Designing a minibinder against an Oxalobacteraceae PEP-CTERM protein

The binder covers a two-part surface on its target, a PEP-CTERM protein-sorting domain-containing protein from Oxalobacteraceae: a face of strands rich in serine, threonine and alanine, and a largely hydrophobic helix near the C-terminus.

Target sequence: MKLKSFAAGAVLAVASFGAFAAGTTKDLGTLDSTGFDSVSEGSAKYGANVSFLDTWTFTIDVPSATSFGAQQTFAAPAGAITGFGGELVGVGTFGPAVTTGSTQNLSWAGSLGAGTYTVHIWGTTVLKNTTYTATVSALPVPEPTTYGMMLGGLALVGAVAARRKKA

Starting minibinder, 83 residues: DDDDYENMILLAEAMYYYVFMPESEFTSFVKKYGKKSILKLLEDAVEFFQDVINDIDDKDIRAMALFYFNMSSTMIEAVKEIN

All structures and binding outcomes here come from computational prediction, and none is measured. Each variant is compared with the parent sequence, the best design up to that point. Mutated residues always belong to the binder, and the residues they contact belong to the target.

1. Q: In helix 1, I9 grazes target Y147 and L151, and F20 rests on V141 and T146. What do I9->K and F20->V do?
A: The modelled interface improves, and both mutations are kept. K9 makes the same light contacts, V20 retains T146, and binder V19 shifts from S111 to M150. These small changes do not clearly explain the gain.

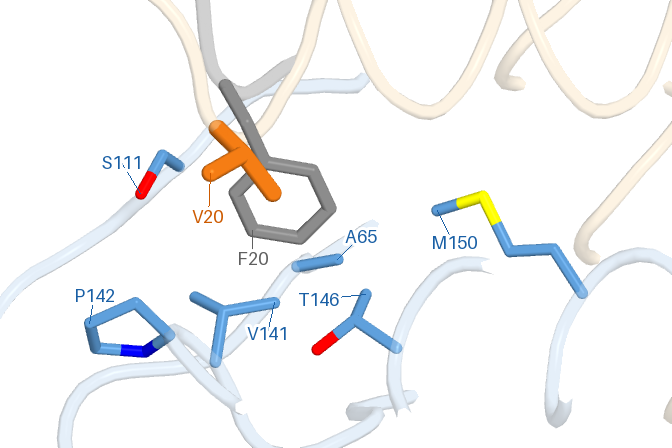
F20->V beside target V141 and T146, with the old side chain gray, the new one orange and target residues blue. Here and below, any dashes link polar atoms that lie close in one sampled model; some don't hold up in repeat predictions, and the text doesn't count them.

2. Q: Binder Y18 hydrogen-bonds to the target A109 backbone, F49 and V52 meet V157, and F67 lies across F36, A65, S67 and S137. How does a variant with Y18->H, F49->K, V52->A and F67->W fare?
A: It is computed to be strongly unfavorable. W67 keeps most of the old contacts, but H18 loses the hydrogen bond, and K49 and A52 leave V157. Any of these changes could contribute.

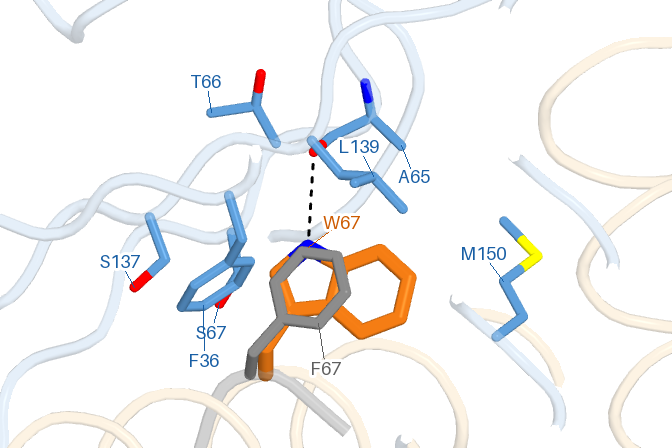
F67->W among target F36, A65, S67 and S137.

3. Q: In helix 4, I61 touches target L156 and V160, while F67 covers the strands. What follows from I61->H and F67->L?
A: The modelled interface deteriorates sharply. H61 only brushes L156, and L67 loses A65, T66 and L139. Reduced hydrophobic packing at either site may be responsible.

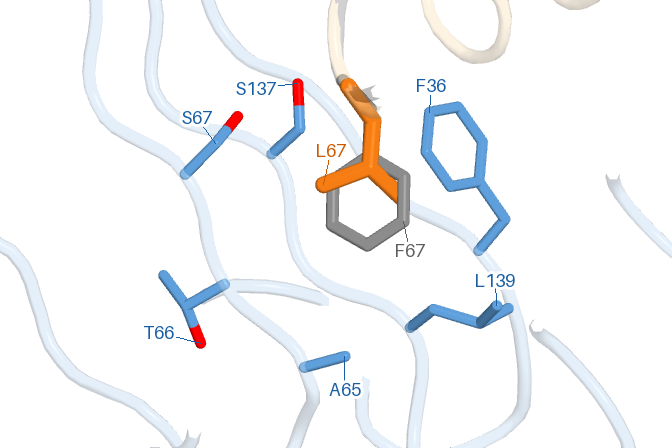
F67->L near target F36, A65 and L139.

4. Q: In helix 4, N70 hydrogen-bonds to target S107, and T74 to the A109 backbone. What is the effect of N70->E and T74->V?
A: The pair is expected to hurt. Both residues stay against the strands, but their hydrogen bonds vanish, as does that of binder Y18. This polar patch probably prefers hydrogen-bonding partners to packing alone.

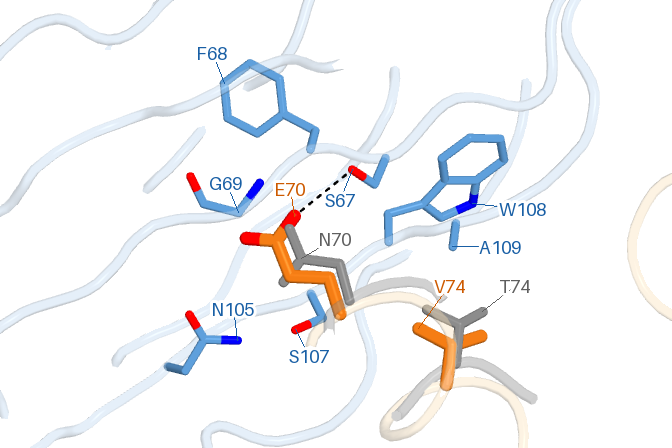
N70->E and T74->V by target S107, W108 and A109.

5. Q: A12 in helix 1 contacts target L151, and N54 in helix 3 skims T103. What happens with A12->G and N54->I?
A: The modelled interface is about as good as before, and the parent sequence stays. G12 touches the target helix only lightly and I54 has no stable partner, suggesting that the original contacts contribute little.

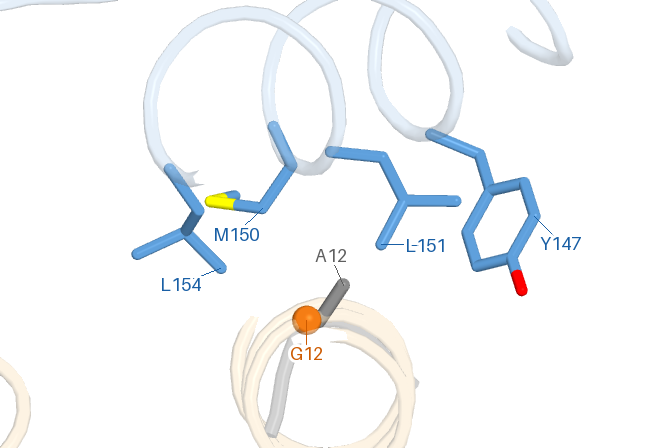
A12->G facing target Y147, M150, L151 and L154.

6. Q: Y16 in helix 1 lies against target T146 and Y147, and F48 in helix 3 against A161. How do Y16->T and F48->Y perform?
A: They are computed to be neutral and are not kept. T16 holds both partners, while Y48 grazes V157, G158 and A161. Position 16 apparently can manage without a ring.

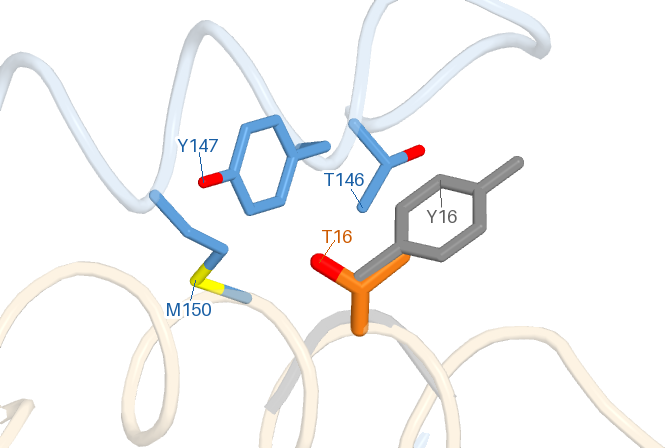
Y16->T next to target T146 and Y147.

7. Q: Binder A12 meets target L151, and its neighbor E13 just reaches Y147. What comes of A12->I and E13->D?
A: They are expected to help, and both enter the parent sequence. I12 spans Y147, M150, L151 and L154, while D13 hydrogen-bonds to Y147. Filling a hydrophobic patch and placing a carboxylate beside the tyrosine are both plausible causes.

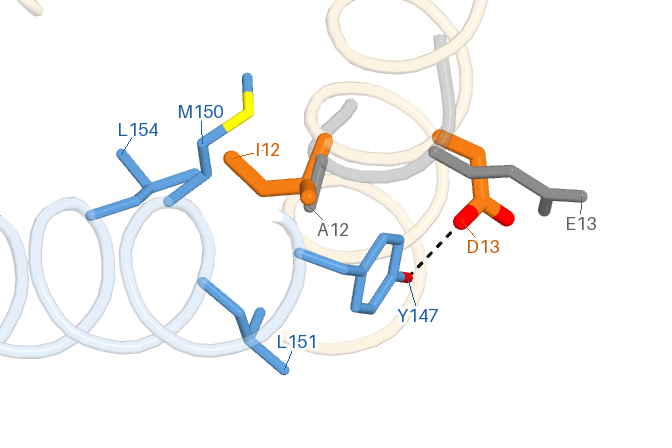
A12->I and E13->D against target Y147, M150, L151 and L154.

8. Q: Neither A78 in helix 4 nor the terminal N83 makes lasting target contact. What do A78->V and N83->D change?
A: The modelled interface holds level, so the parent sequence is retained. Binder Y18 picks up G110, but neither new residue engages the target, which probably accounts for the result.

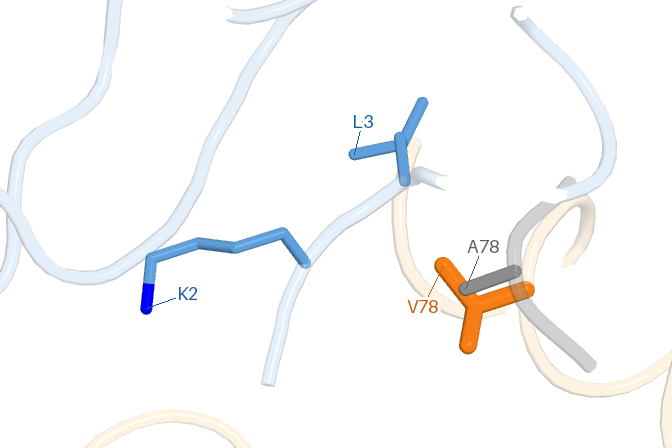
A78->V with target K2 and L3.

9. Q: M8 in helix 1 sits on target L154 and A155, and T74 on W108 and A109. What is predicted for M8->F with T74->S?
A: The combination is expected to hurt badly. F8 loses A155 and binder I12 loses M150, while S74 preserves the threonine's contacts. The rigid ring may displace helix 1, though the contacts hardly explain so large a drop.

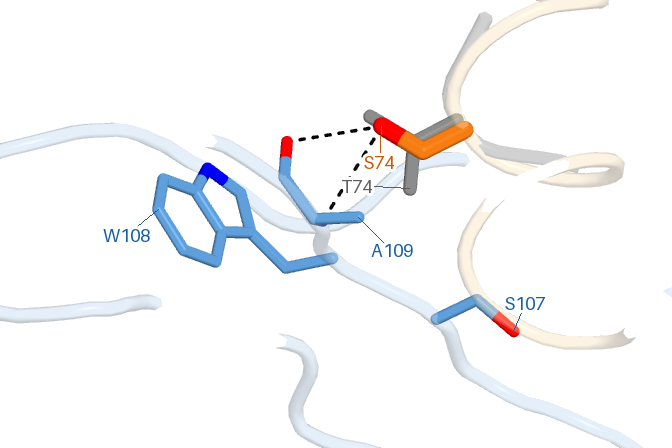
T74->S beside target W108 and A109.

10. Q: Binder D13 both hydrogen-bonds to and leans on target Y147, and F48 touches A161. Where do D13->N and F48->A lead?
A: The modelled interface deteriorates. N13 keeps only the hydrogen bond, A48 scarcely reaches A161, and binder I56 and I61 lose R164 and V160, respectively. Looser packing along the target helix is a likely reason.

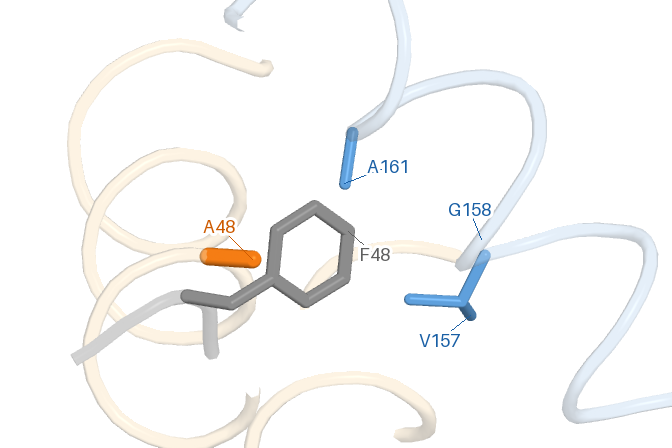
F48->A opposite target V157, G158 and A161.

11. Q: Binder I12 and loop residue I56 contact the target helix, A63 touches F36, and Y68 hydrogen-bonds to the M150 and L154 backbone. What about I12->L, I56->V, A63->Q and Y68->K?
A: This set is computed to be unfavorable. L12 loses Y147, V56 loses R164, Q63 moves to S38, and K68 touches only G153. The missing tyrosine hydrogen bonds may matter, but their effect is not isolated.

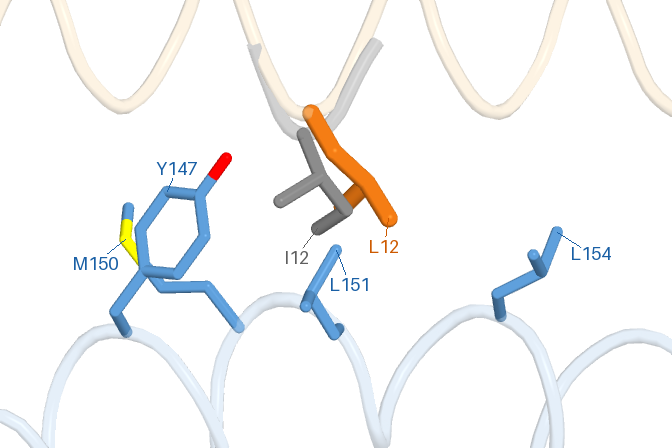
I12->L near target Y147, M150, L151 and L154.

12. Q: Binder K9 brushes target Y147, Y18 and Y68 bond to the target backbone, and F67 sits on the strands. How does the design respond to K9->R, Y18->F, F67->T and Y68->R?
A: The modelled interface deteriorates severely. The binder cannot be placed reliably, so its new contacts are unknown. Removing the rings at 67 and 68 and the hydroxyl at 18 plausibly strips away important anchors.

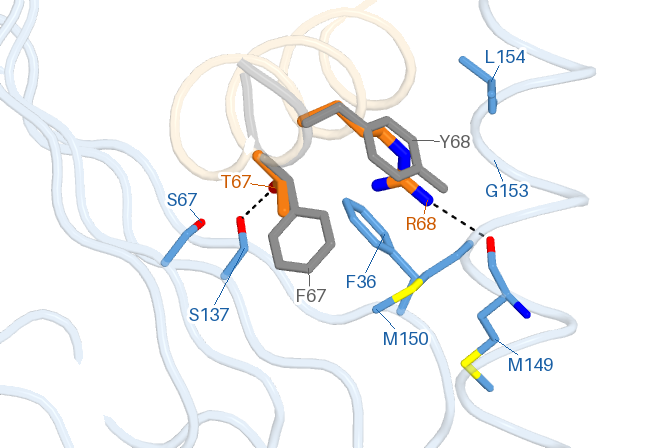
F67->T and Y68->R with target F36, S137, M150 and L154.

13. Q: Binder Y16 contacts target T146 and Y147, and F67 contacts F36, A65, S67 and S137. What results from Y16->F and F67->E?
A: The pair is computed to be highly unfavorable, and no dependable binding arrangement emerges. Since position 16 accepts threonine in variant 6, the likelier cause is a charge placed where the F67 ring packs.

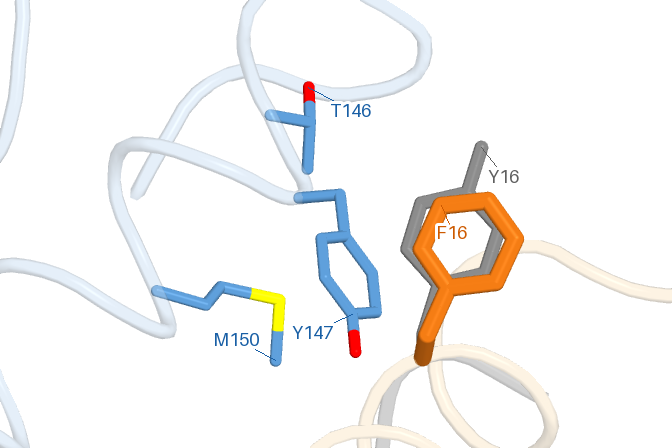
Y16->F, laid onto the parent sequence's pose, by target T146 and Y147.

14. Q: Binder M8 touches target L154 and A155, and D13 bonds to Y147. What do M8->F and D13->L bring?
A: They are expected to hurt. F8 again contacts only L154, and L13, unable to form a side-chain hydrogen bond, leaves Y147. Both variants containing F8 fall behind, which casts suspicion on it without proving it the cause.

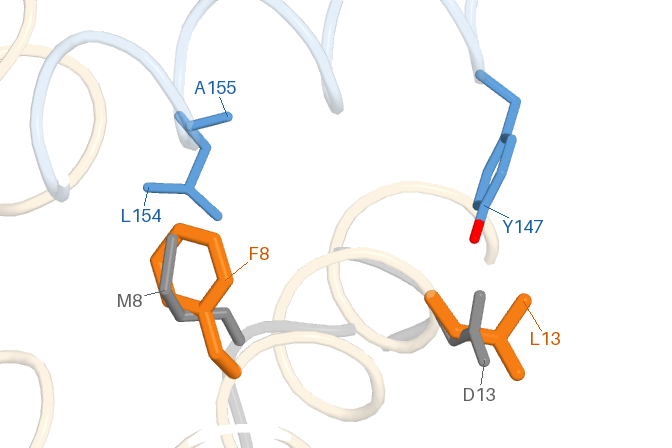
M8->F and D13->L alongside target Y147, L154 and A155.

15. Q: Binder F48 meets target A161, and F67 covers the patch around S137. How do F48->M and F67->Q turn out?
A: The modelled interface deteriorates greatly. M48 disengages, while Q67 hydrogen-bonds to S137 and the A65 backbone but loses S67. New polar bonds seem a poor substitute for the ring's broad packing.

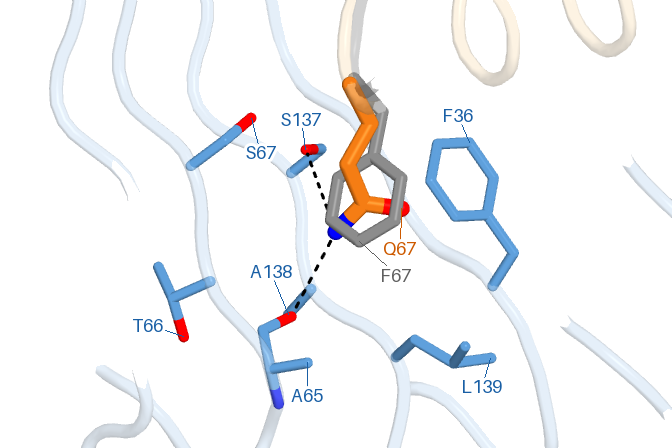
F67->Q amid target F36, A65, S67 and S137.

16. Q: Binder A63 and F67, a helical turn apart, both touch target F36. What is expected of A63->V and F67->V?
A: They are expected to hurt substantially. V63 shifts to S40, V67 retains only F36 and S137, and binder Y18 loses its A109 bond. Valine is probably too short to replace the ring at 67.

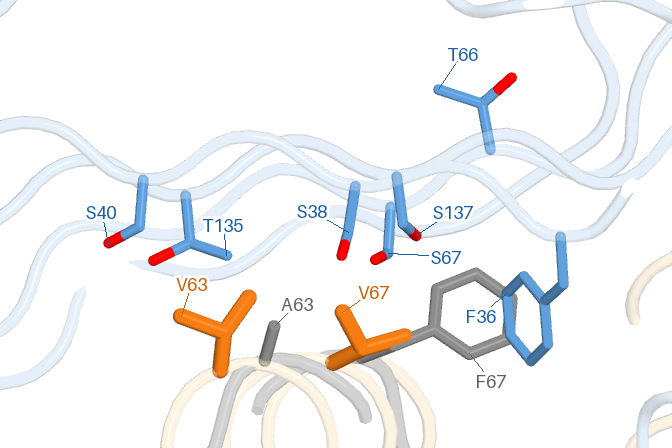
F67->V and A63->V near target F36, S40 and S137.

17. Q: Binder I61 rests on target L156 and V160, and N70 bonds to S107. What happens after I61->N and N70->Y?
A: The computed result is essentially unchanged, and the parent sequence stands. N61 only skims L156, while Y70 extends to G69 and hydrogen-bonds to N105 instead. A gain may offset a loss, or both sites may be tolerant.

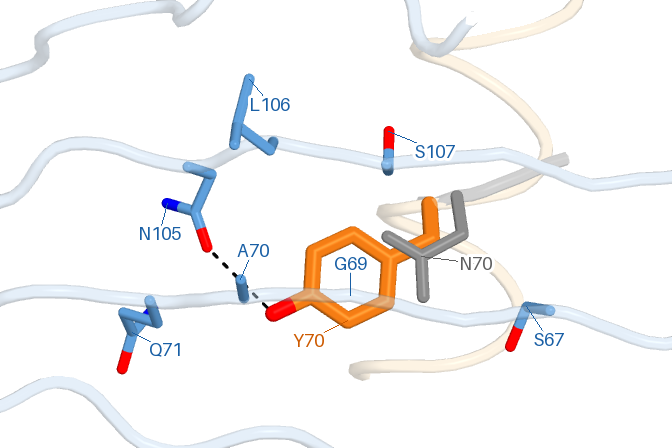
N70->Y over target G69, N105 and S107.

18. Q: Binder D2 and A78 have no stable partners, F49 contacts target L154 and V157, and L66 in helix 4 contacts T135. How do D2->N, F49->L, L66->N and A78->V fare?
A: The set is computed to be favorable and is kept. L49 touches its partners more lightly, N66 retains T135, and binder L11 and Y18 gain L154 and G110, respectively. A smaller residue at 49 may let helix 1 settle closer, but no single mutation can be credited.

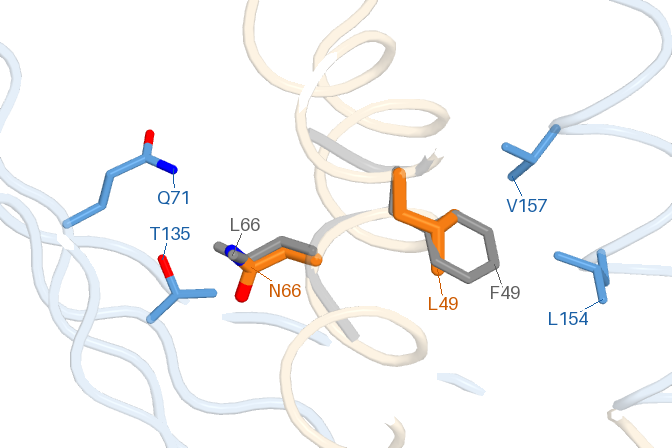
F49->L and L66->N with target T135, L154 and V157.

Variant 18 is the best design overall, carrying the mutations of variants 1 and 7 along with its own. Its interface is predicted with confidence and is computed to be far more favorable than the starting one.

Final sequence: DNDDYENMKLLIDAMYYYVVMPESEFTSFVKKYGKKSILKLLEDAVEFLQDVINDIDDKDIRAMANFYFNMSSTMIEVVKEIN

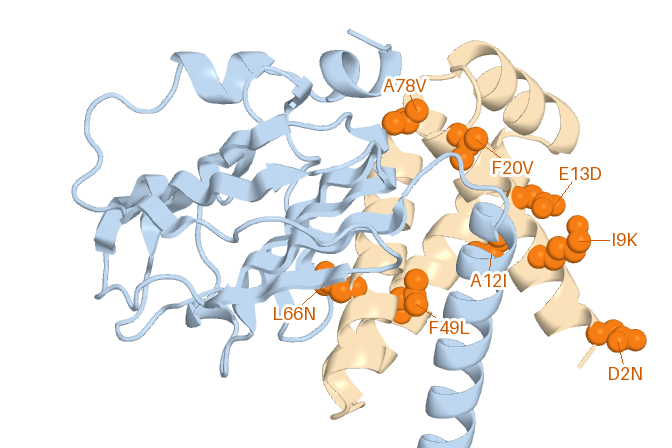
The final complex, with the target pale blue, the binder pale orange and side chains that differ from the start as orange spheres.

On the target's strands, the predictions favor phenylalanine at binder position 67, lying across F36, A65, S67 and S137. Every variant replacing it, whether with a larger, aliphatic, polar or charged residue, fares much worse, although each also carries other mutations. Nearby, they favor hydrogen-bonding side chains: binder Y18 and T74 for the target A109 backbone, and N70 for S107.

Along the target helix, the predictions favor hydrophobic packing from binder M8, I12 and V52, with D13 bonding to target Y147 and Y68 to the helix backbone. Binder positions 16, 20 and 49 can accept smaller uncharged residues. Judging from mutations tried in combination, the changes to avoid are phenylalanine at 8, a positive charge at 49 or 68, loss of the hydrogen-bonding groups at 13, 18 or 74, and above all replacement of F67.